The surface this antibody covered on NrdH, a glutaredoxin-like protein from Bacilli, was the end of a helix and the loop leading out of it, along with part of the neighbouring strands. Two methionines and a pair of phenylalanines gave the patch a greasy character, with charged side chains around its rim.

Target sequence: MVTVFSKNNCMQCNMVKKWLADKAVQFKEINIDDEPQYIEQIKAMGFMAAPIIVKDEVSFSGFRPAELAKLV

Starting antibody Fv: VH: QVQLQQPGAELVKPGASVKLSCKASGYTFTESVSNWVKQRPGQGLEWIGNVFPYDDDTNYNEKFKNKATLTVDTSSSTAYMQLSSLTSDDSAFYYCVRGFSDGSFYWGQGTLVTVSA VL: EIVMTQAAPSVPVTPGESVSISCRSSKSAEKVFGKRLLNWFLQRPGQSPQLLIYRLSNRASGVPDRFSGSGSETAFTLRTSRVEAEDVGVYYCMQQGNLRWTFGSGTKLELK

Predicted complex (target, then binder):
Amino acid sequence: MVTVFSKNNCMQCNMVKKWLADKAVQFKEINIDDEPQYIEQIKAMGFMAAPIIVKDEVSFSGFRPAELAKLV
Amino acid sequence: QVQLQQPGAELVKPGASVKLSCKASGYTFTESVSNWVKQRPGQGLEWIGNVFPYDDDTNYNEKFKNKATLTVDTSSSTAYMQLSSLTSDDSAFYYCVRGFSDGSFYWGQGTLVTVSA
Amino acid sequence: EIVMTQAAPSVPVTPGESVSISCRSSKSAEKVFGKRLLNWFLQRPGQSPQLLIYRLSNRASGVPDRFSGSGSETAFTLRTSRVEAEDVGVYYCMQQGNLRWTFGSGTKLELK
């Protein structure tokens, strides 16, 4: 299951969700403005900005088509 | 290429304060966590603390909580550490270190602080 | 709160030997996004530390494939096969946990 950590008013978050939807990739969205308990894990991995995308061993931040392709 | 520029040395008197700088280049400053590490000559590495540039959150090793103050200036891509009330125990190399989300770490060359009367 | 211990302060080696360096933590740090945030650094004489292994077992860019890392919840090992003169220096493990870093005490690799 792909997880997308998002924030309010986040253009790249919307680009990621659209990309995944267009490829029929199911994902779970967690908005970290609504669920701030996830911020410590995000910081611990050194992520500084939403969106953050996680599936199994794959994790990255931002709208990055080369990384997103690994989830298809 | 990631580069972290620190002054090579600071000579200071006991009881004074010093503010050490670490200027970053070769990446977007807010994409990494700013950390500081102490190493006395011939001894091991001690983590002092960090700053998360995007929200200025700071975490300190309890040992250094009353010795070091960590700040960042995103407009100049520079991290700072102020050491206060200097004693001879503060004589050491001080490294700035940036950690990235891909798991990489980059170290500055270190600043040698010498506390001498 | 987590203490990292490297039981051997130094390890004498002959070039070409295989070497293991151990690191233990006093507590198990939780995985973050399925990864153990245990890293290894080499500090050569007169130089800043350099990253060798990140997140338990991943070699950093430019690190020879003779280096490998492994470990469990509290016991970690750095291996290097066919030791070379350039491998001389002090090896530190470092555990990330609770947004903090904890370094091991260091293990000096010395040529006999």
């Amino acid at each position: 299951m792909v997880t997308v950590f998002s924030k309010n008013n986040c253009m790249q978050c919307n680009m990621v969700k659209k990309w995944l939807a267009d490829k029929a990739v199911q994902f779970k969205e967690i908005n970290i403005d609504d669920e701030p308990q996830y911020i410590e894990q995000i910081k611990a991995m050194g992520f500084m900005a939403a969106p953050i995308i996680v599936k199994d061993e794959v994790s990255f931040s931002g709208f990055r088509p080369a990384e997103l392709a690994k989830l298809v | 290429q990631v580069q972290l520029q620190q002054p090579g040395a600071e000579l200071v008197k006991p009881g004074a304060s010093v503010k050490l700088s670490c200027k970053a280049s070769g990446y977007t400053f807010t994409e990494s966590v700013s950390n500081w590490v102490k190493q006395r000559p011939g001894q091991g590495l001690e983590w002092i603390g960090n700053v998360f540039p995007y929200d200025d959150d700071t975490n300190y090793n309890e040992k250094f909580k009353n010795k070091a103050t960590l700040t960042v200036d995103t407009s100049s891509s520079t991290a700072y550490m102020q050491l206060s009330s200097l004693t001879s125990d503060d004589s050491a190399f001080y490294y700035c270190v940036r950690g990235f989300s891909d798991g990489s770490f980059y170290w500055g060359q270190g600043t040698l602080v010498t506390v001498s009367a | 709160e987590i203490v990292m211990t490297q039981a051997a302060p130094s390890v004498p080696v002959t070039p070409g030997e295989s070497v293991s360096i151990s690191c233990r933590s006093s507590k198990s740090a939780e995985k973050v996004f399925g990864k153990r945030l245990l890293n290894w650094f080499l500090q050569r004489p007169g130089q800043s530390p350099q990253l060798l292994i990140y997140r338990l077992s991943n070699r950093a860019s430019g690190v020879p494939d003779r280096f490998s890392g492994s470990g469990s919840e509290t016991a970690f090992t750095l291996r290097t096969s066919r030791v070379e003169a350039e491998d001389v220096g002090v090896y530190y493990c470092m555990q990330q946990g609770n947004l903090r870093w904890t370094f091991g005490s260091g293990t000096k690799l010395e040529l006999k």

All structures here were computed, and every verdict on binding is a prediction from a modelled interface, not a measurement. Numbering is sequential along each chain. Antibody residues are labelled heavy or light, and residues with neither label belong to the target.

At the start, heavy CDR-H2 gathered around Lys43 and Met48, while heavy Ser101 in CDR-H3 lay against Gly46 and Phe47. The light chain covered the helix from Glu40 to Met45 and reached across to Phe5, Val54 and Glu57. Each mutant was built on and compared with the reference, meaning the best design up to that point.

With heavy F52D, predicted affinity fell relative to the reference. Heavy Phe52 had rested on Lys43 and Met48, and the aspartate mutant could not be placed on the target with confidence. A negative charge near a lysine sounds attractive, but it probably could not replace a ring lying against two long side chains.

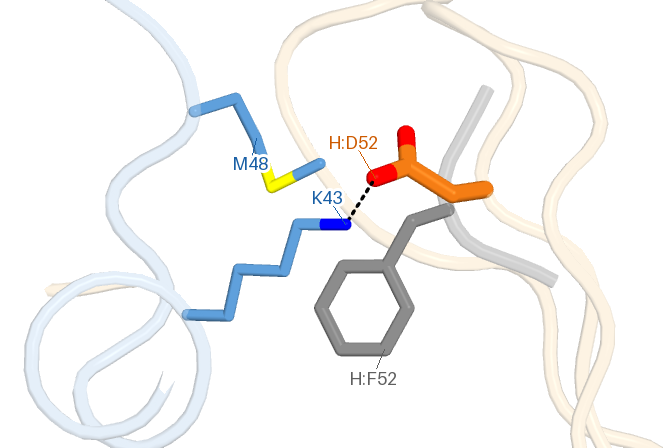
Heavy F52D beside Lys43 and Met48, with the old side chain in gray, the new one in orange and target residues in blue. Dashes in these pictures mark polar contacts in a single prediction; the text follows the consensus of the predictions, so the two can differ.

For heavy P53L/F100L, modelled binding was about on par with the reference. Heavy Pro53 had only grazed Met48, and its replacement made no lasting contact. Heavy Phe100 had brushed Met45 and Gly46, and the leucine there brushed just Met45. Heavy Ser101 lost Gly46, and light Phe33 lost Phe47 and Val54, at little apparent cost. The reference stayed.

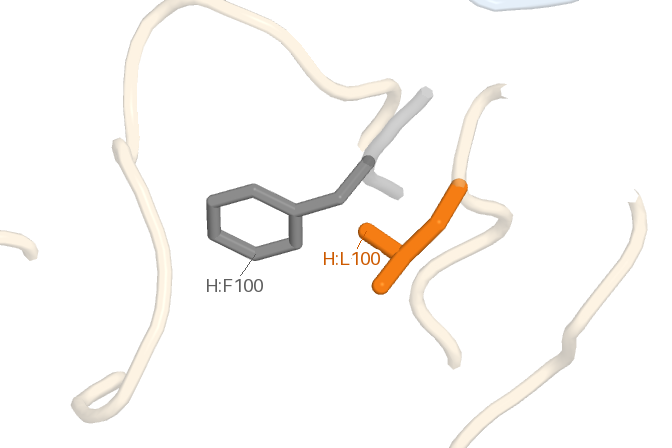
Heavy F100L, with no target residue near enough to be drawn.

Heavy E31I was predicted to destabilize the complex. Heavy Glu31, in CDR-H1, had made only glancing contact with Gly46 and Met48, and the mutant had no reliable bound position. So faint a contact does not explain the loss.

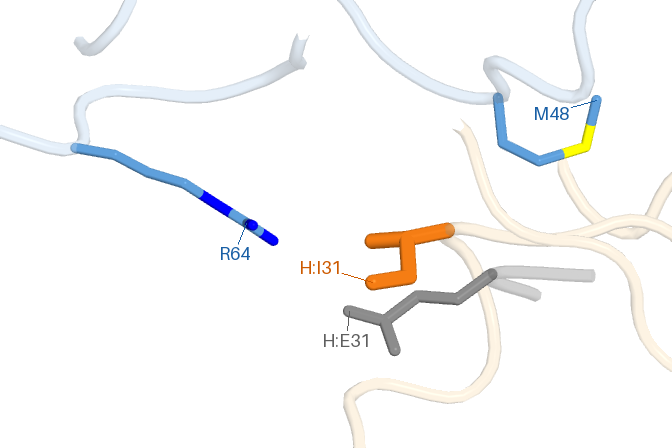
Heavy E31I with Met48 and Arg64.

Heavy P53Y underperformed the reference in predicted binding. The proline's faint touch on Met48 gave way to an uncertain complex. Since leucine had been tolerated here in a double mutant, proline itself did not seem essential, but the large ring may have fitted CDR-H2 poorly.

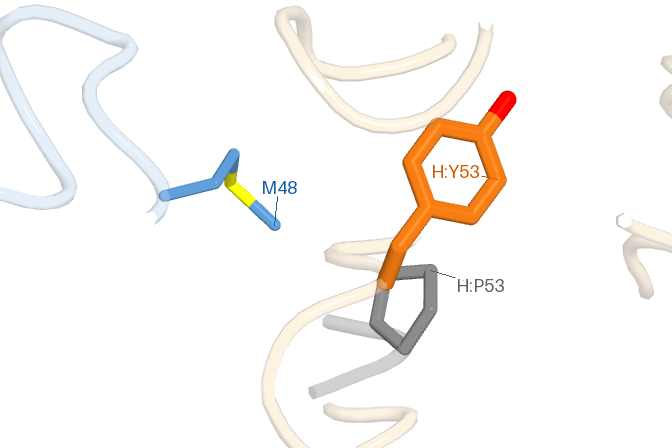
Heavy P53Y next to Met48.

With heavy S101N/light V32Q, computed affinity dropped. Heavy Ser101 had sat against Gly46 and Phe47, and light Val32 against Gln41, Ala44 and Met45. Both mutations put larger polar groups where small residues had fitted, and no dependable pose emerged. Either or both could have been responsible.

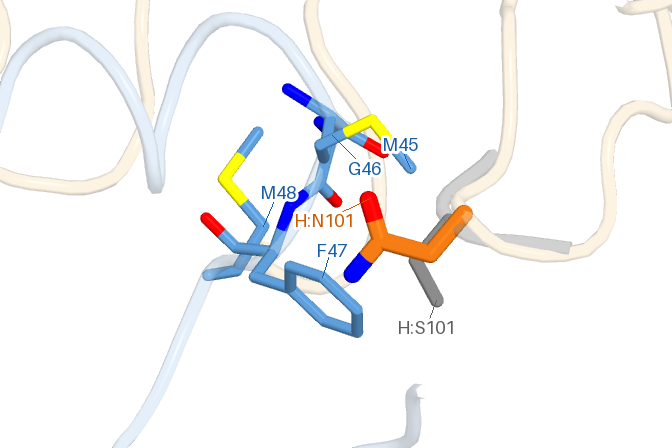
Heavy S101N, laid onto the earlier design's pose, with Met45, Gly46, Phe47 and Met48.

For heavy S32L, predicted binding was far weaker than the reference's. Heavy Ser32 had hardly reached Met48, and the leucine mutant could not be positioned reliably. The contacts offer no explanation, though the extra bulk may have disturbed CDR-H1.

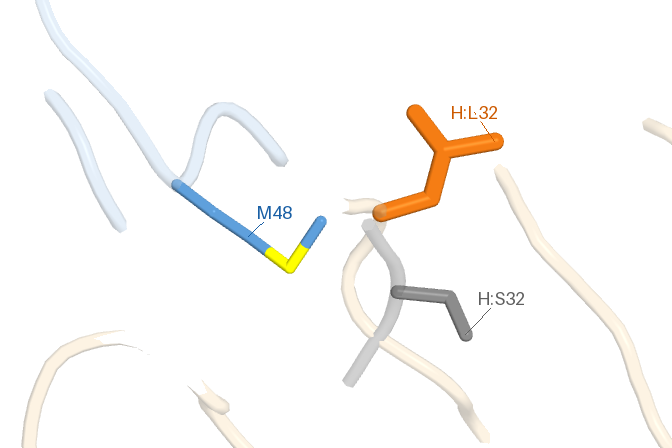
Heavy S32L near Met48.

Light R55M was computed to make the complex less stable. Light Arg55, in CDR-L2, had leaned on Met45 and hydrogen-bonded to its backbone, and the mutant's placement was uncertain. Backbone carbonyls at the end of a helix are often free to accept hydrogen bonds, and a methionine side chain has none to donate.

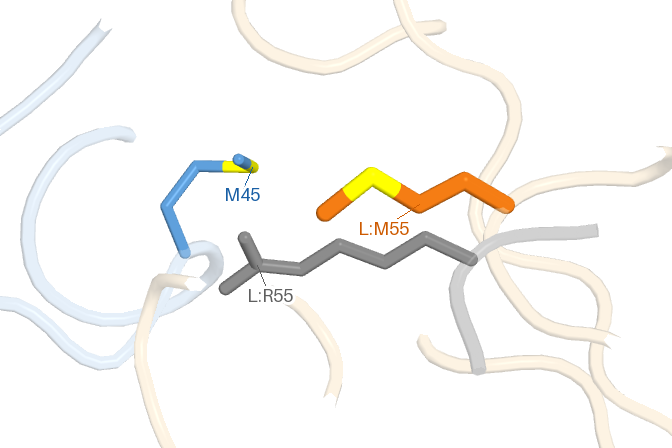
Light R55M beside Met45.

Heavy P53I fell short of the reference in modelled binding. The proline had skimmed Met48, whereas the isoleucine mutant gave no trustworthy pose. Isoleucine branches closer to the backbone than leucine does, which might suit this loop less well, but the contacts do not settle the matter.

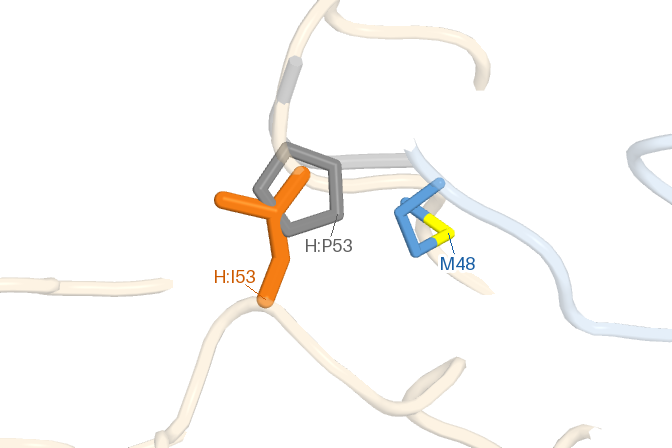
Heavy P53I alongside Met48.

With heavy F52Y, predicted affinity rose. Heavy Tyr52 kept the phenylalanine's packing on Lys43 and Met48 and added a hydrogen bond to the backbone of Lys43. The likely lesson was that a ring already in place can carry a hydroxyl to a backbone partner without sacrificing anything. This mutant became the reference.

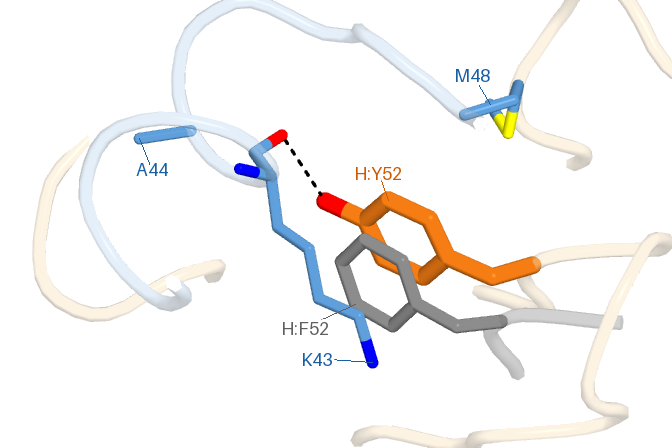
Heavy F52Y with Lys43, Ala44 and Met48.

For heavy Y54N, computed binding was far stronger than the reference's. Heavy Tyr54 had simply rested on Met48. The asparagine kept that contact and also hydrogen-bonded to the Met48 backbone, while heavy Asp57 settled against Lys43. A short amide seemed well matched to a target loop whose main chain was within reach. The mutation was carried forward alongside heavy F52Y.

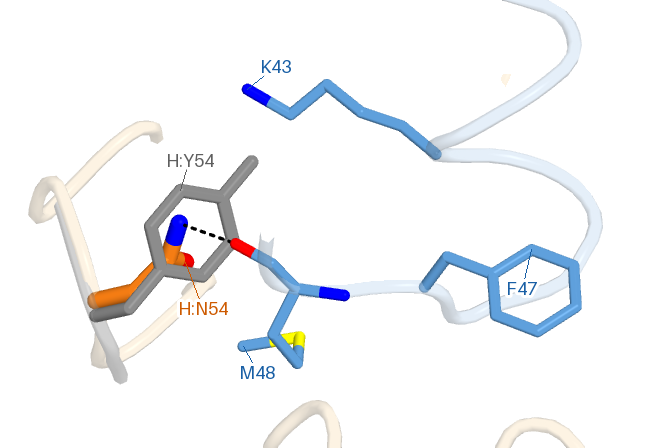
Heavy Y54N with Lys43, Phe47 and Met48.

Light N98K left the predicted stability of the complex essentially unchanged. Light Asn98, in CDR-L3, had only just reached Glu40, and the lysine did the same. The opposite charges formed no salt bridge, and the mutation was not kept.

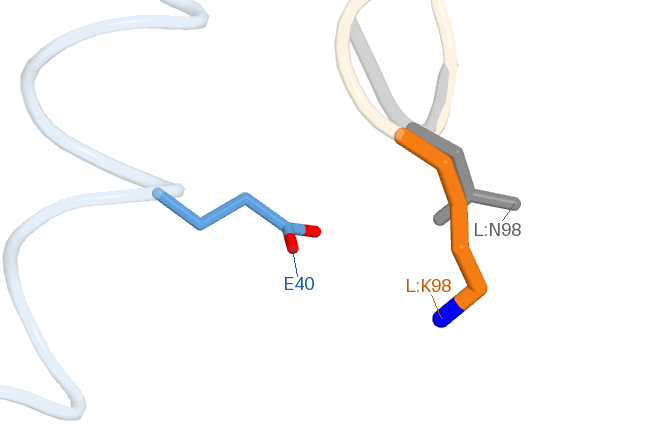
Light N98K near Glu40.

Light R55K trailed the reference by a wide margin in predicted binding. The lysine gave up the arginine's packing and backbone hydrogen bond at Met45, bonding instead to Ser59 and the backbone of Glu57. Light Phe33 and light Lys35 picked up contacts with Gln41 and Glu57, respectively, but light Lys35 came off Met45, light Leu37 off Ala44, and heavy Asp57 stopped packing on Lys43. Taken with the methionine result, this suggested that arginine's particular hold on the helix end mattered more than charge or length alone.

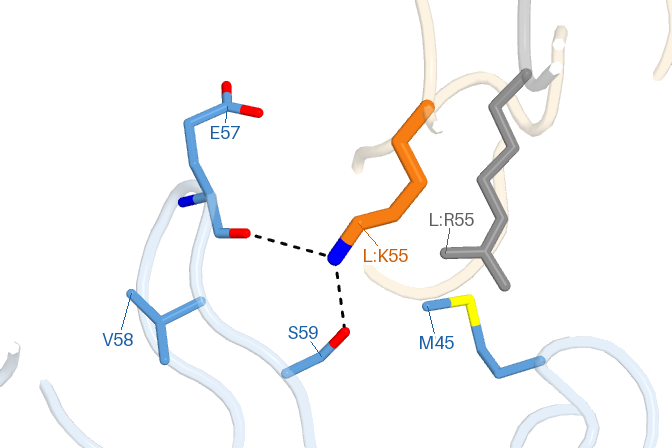
Light R55K with Met45, Glu57, Val58 and Ser59.

With heavy F100L/light L99I, modelled affinity fell sharply. Light Ile99 covered Glu40, Lys43 and Ala44 just as the leucine had. Heavy Leu100, however, pressed onto Gly46 and Phe47, where the phenylalanine had merely brushed Met45. Heavy Val33 also met Gly46, and heavy Ser101 left it to pack on Met45 and form a backbone hydrogen bond there. Heavy Asn54 lost its hydrogen bond to Met48, and heavy Asp57 its packing on Lys43. The heavy-chain rearrangement looked costly, although this pair alone could not assign blame.

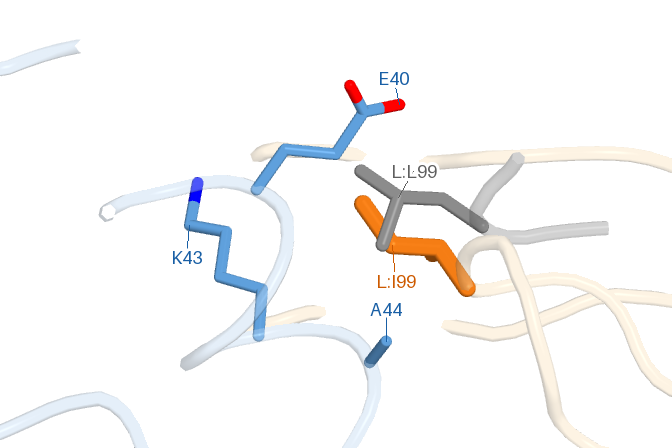
Light L99I with Glu40, Lys43 and Ala44.

For heavy F100I, predicted binding was much weaker than the reference's. This single mutation produced nearly the same rearrangement: heavy Ile100 moved onto Gly46 and Phe47, heavy Ser101 shifted to Met45, and heavy Asn54 and Asp57 lost the same contacts. Leucine had been harmless in the earlier P53L pair, where it stayed off the target loop. The trouble therefore seemed to come when heavy position 100 took over the spot held by heavy Ser101.

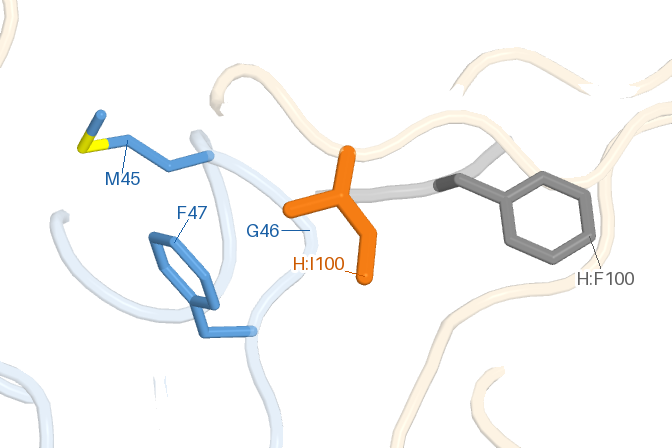
Heavy F100I with Met45, Gly46 and Phe47.

Heavy E31Y/F100I was predicted to destabilize the complex severely. Where the glutamate had grazed Met48, heavy Tyr31 made a backbone-to-backbone hydrogen bond with it and rested on Ala49. Light Phe33 gained a hydrogen bond to Gln41. But heavy Ile100 again occupied Gly46 and Phe47, heavy Ser101 abandoned both for Met45, and light Lys35 lost Met45. The tyrosine did not rescue heavy F100I. Because heavy Asn54 kept its hydrogen bond this time, the CDR-H3 shift was the more consistent suspect.

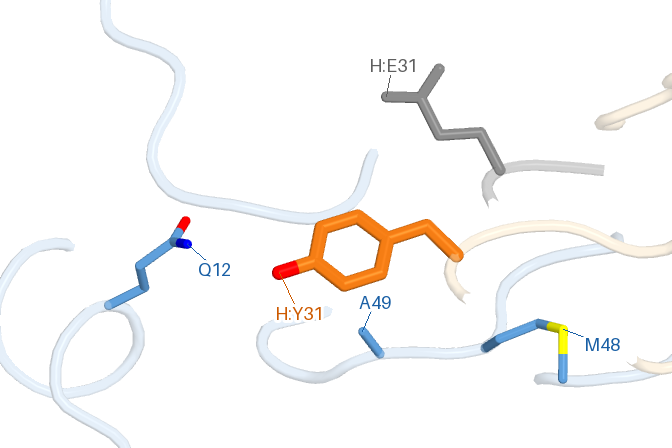
Heavy E31Y with Gln12, Met48 and Ala49.

Heavy Y52D lagged far behind the reference in computed binding. The aspartate did form a salt bridge with Lys43, but it surrendered the tyrosine's backbone hydrogen bond and its packing on Lys43 and Met48. Heavy Pro53 and Asn54 also lost their hold on Met48. Together with heavy F52D, this suggested that the ring supported the whole of CDR-H2 against the target in a way an extra charge could not.

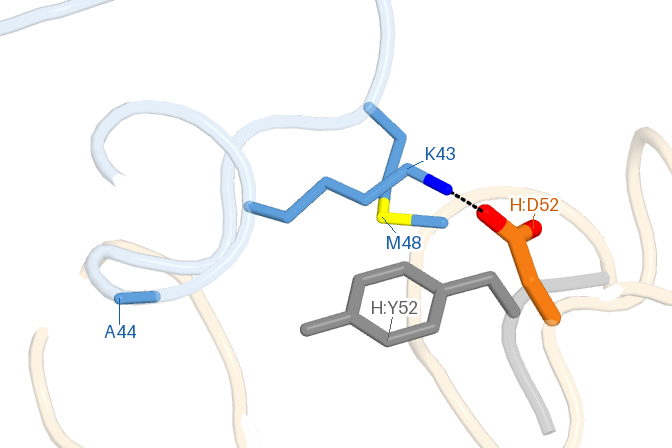
Heavy Y52D with Lys43, Ala44 and Met48.

With heavy G99F/light K35Q, predicted affinity went up. Heavy Gly99 had made no consistent contact, whereas the phenylalanine lay on Met45 and Gly46, and heavy Ser101 kept its place. Light Gln35 preserved the lysine's packing on Met45 and its hydrogen bond to the Glu57 backbone. The new ring is the more obvious explanation, since glycine leaves a flat patch to cover, but neither mutation was tried alone. Both entered the reference.

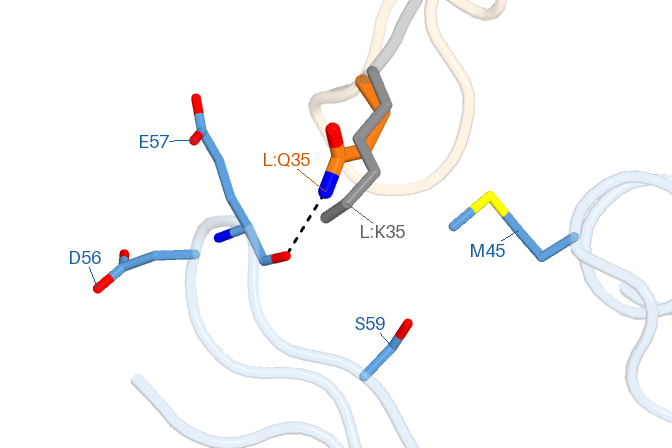
Light K35Q with Met45, Asp56, Glu57 and Ser59.

For light V32L/L99W, modelled binding was weaker than the reference's. Light Leu32 retained Gln41 and Met45 but lost the valine's contact with Ala44. Light Trp99 kept only Glu40, dropping Lys43 and Ala44. Light Leu37 also left Ala44, and light Arg55 stopped packing on Met45. The bulkier pair probably held the light chain away from the helix, though their separate effects are unknown.

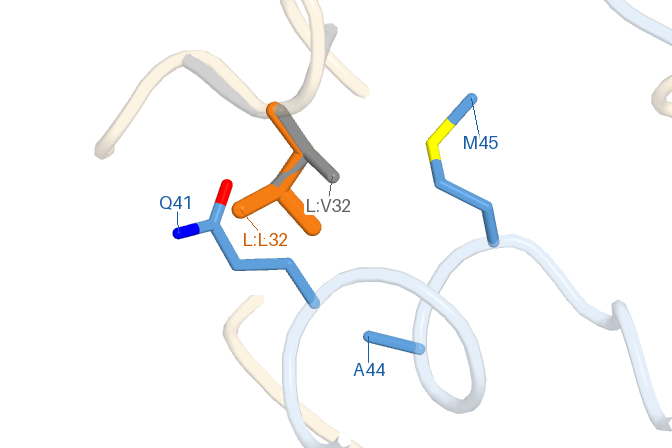
Light V32L with Gln41, Ala44 and Met45.

The best design overall carried heavy F52Y/Y54N/G99F and light K35Q. Its interface was modelled with confidence, and its predicted binding was far stronger than that of the starting antibody.

Final antibody Fv: VH: QVQLQQPGAELVKPGASVKLSCKASGYTFTESVSNWVKQRPGQGLEWIGNVYPNDDDTNYNEKFKNKATLTVDTSSSTAYMQLSSLTSDDSAFYYCVRFFSDGSFYWGQGTLVTVSA VL: EIVMTQAAPSVPVTPGESVSISCRSSKSAEKVFGQRLLNWFLQRPGQSPQLLIYRLSNRASGVPDRFSGSGSETAFTLRTSRVEAEDVGVYYCMQQGNLRWTFGSGTKLELK

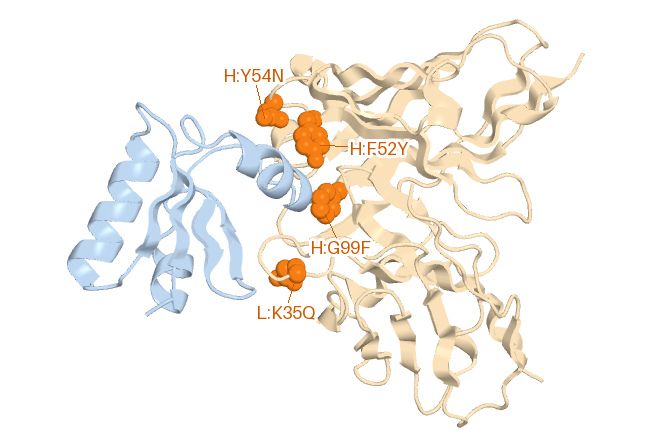
The whole final complex, with the target in pale blue, the antibody in pale orange and the side chains that differ from the start as orange spheres.

On this target, the predictions favored close packing around the helix end, combined with hydrogen bonds to the backbone there and in the following loop. At Lys43 and Met48, that meant an aromatic ring at heavy 52, preferably tyrosine, and a small amide at heavy 54. Heavy Asp55 and Asp57 supplied salt bridges to Lys43. Over Met45, Gly46 and Phe47, the favored arrangement had phenylalanine at heavy 99, serine at heavy 101, and heavy Phe100 staying at the margin.

On the light chain, the best model used modest aliphatic residues, light Val32, Leu37 and Leu99, around Ala44, with light Phe33 reaching the hydrophobic patch of Phe5, Ile42, Met45 and Val54. Arginine was preferred at light 55 against Met45, while either lysine or glutamine at light 35 could bond to the Glu57 backbone.

The predictions argued against trading the heavy 52 ring for a charge, replacing light Arg55, or enlarging both light residues that flank Ala44. They also disfavored leucine at heavy 32, isoleucine at heavy 31, tyrosine or isoleucine at heavy 53, and mutations that drew heavy Ser101 off Gly46 in favor of heavy position 100. New contacts tended to help when the existing ones survived alongside them.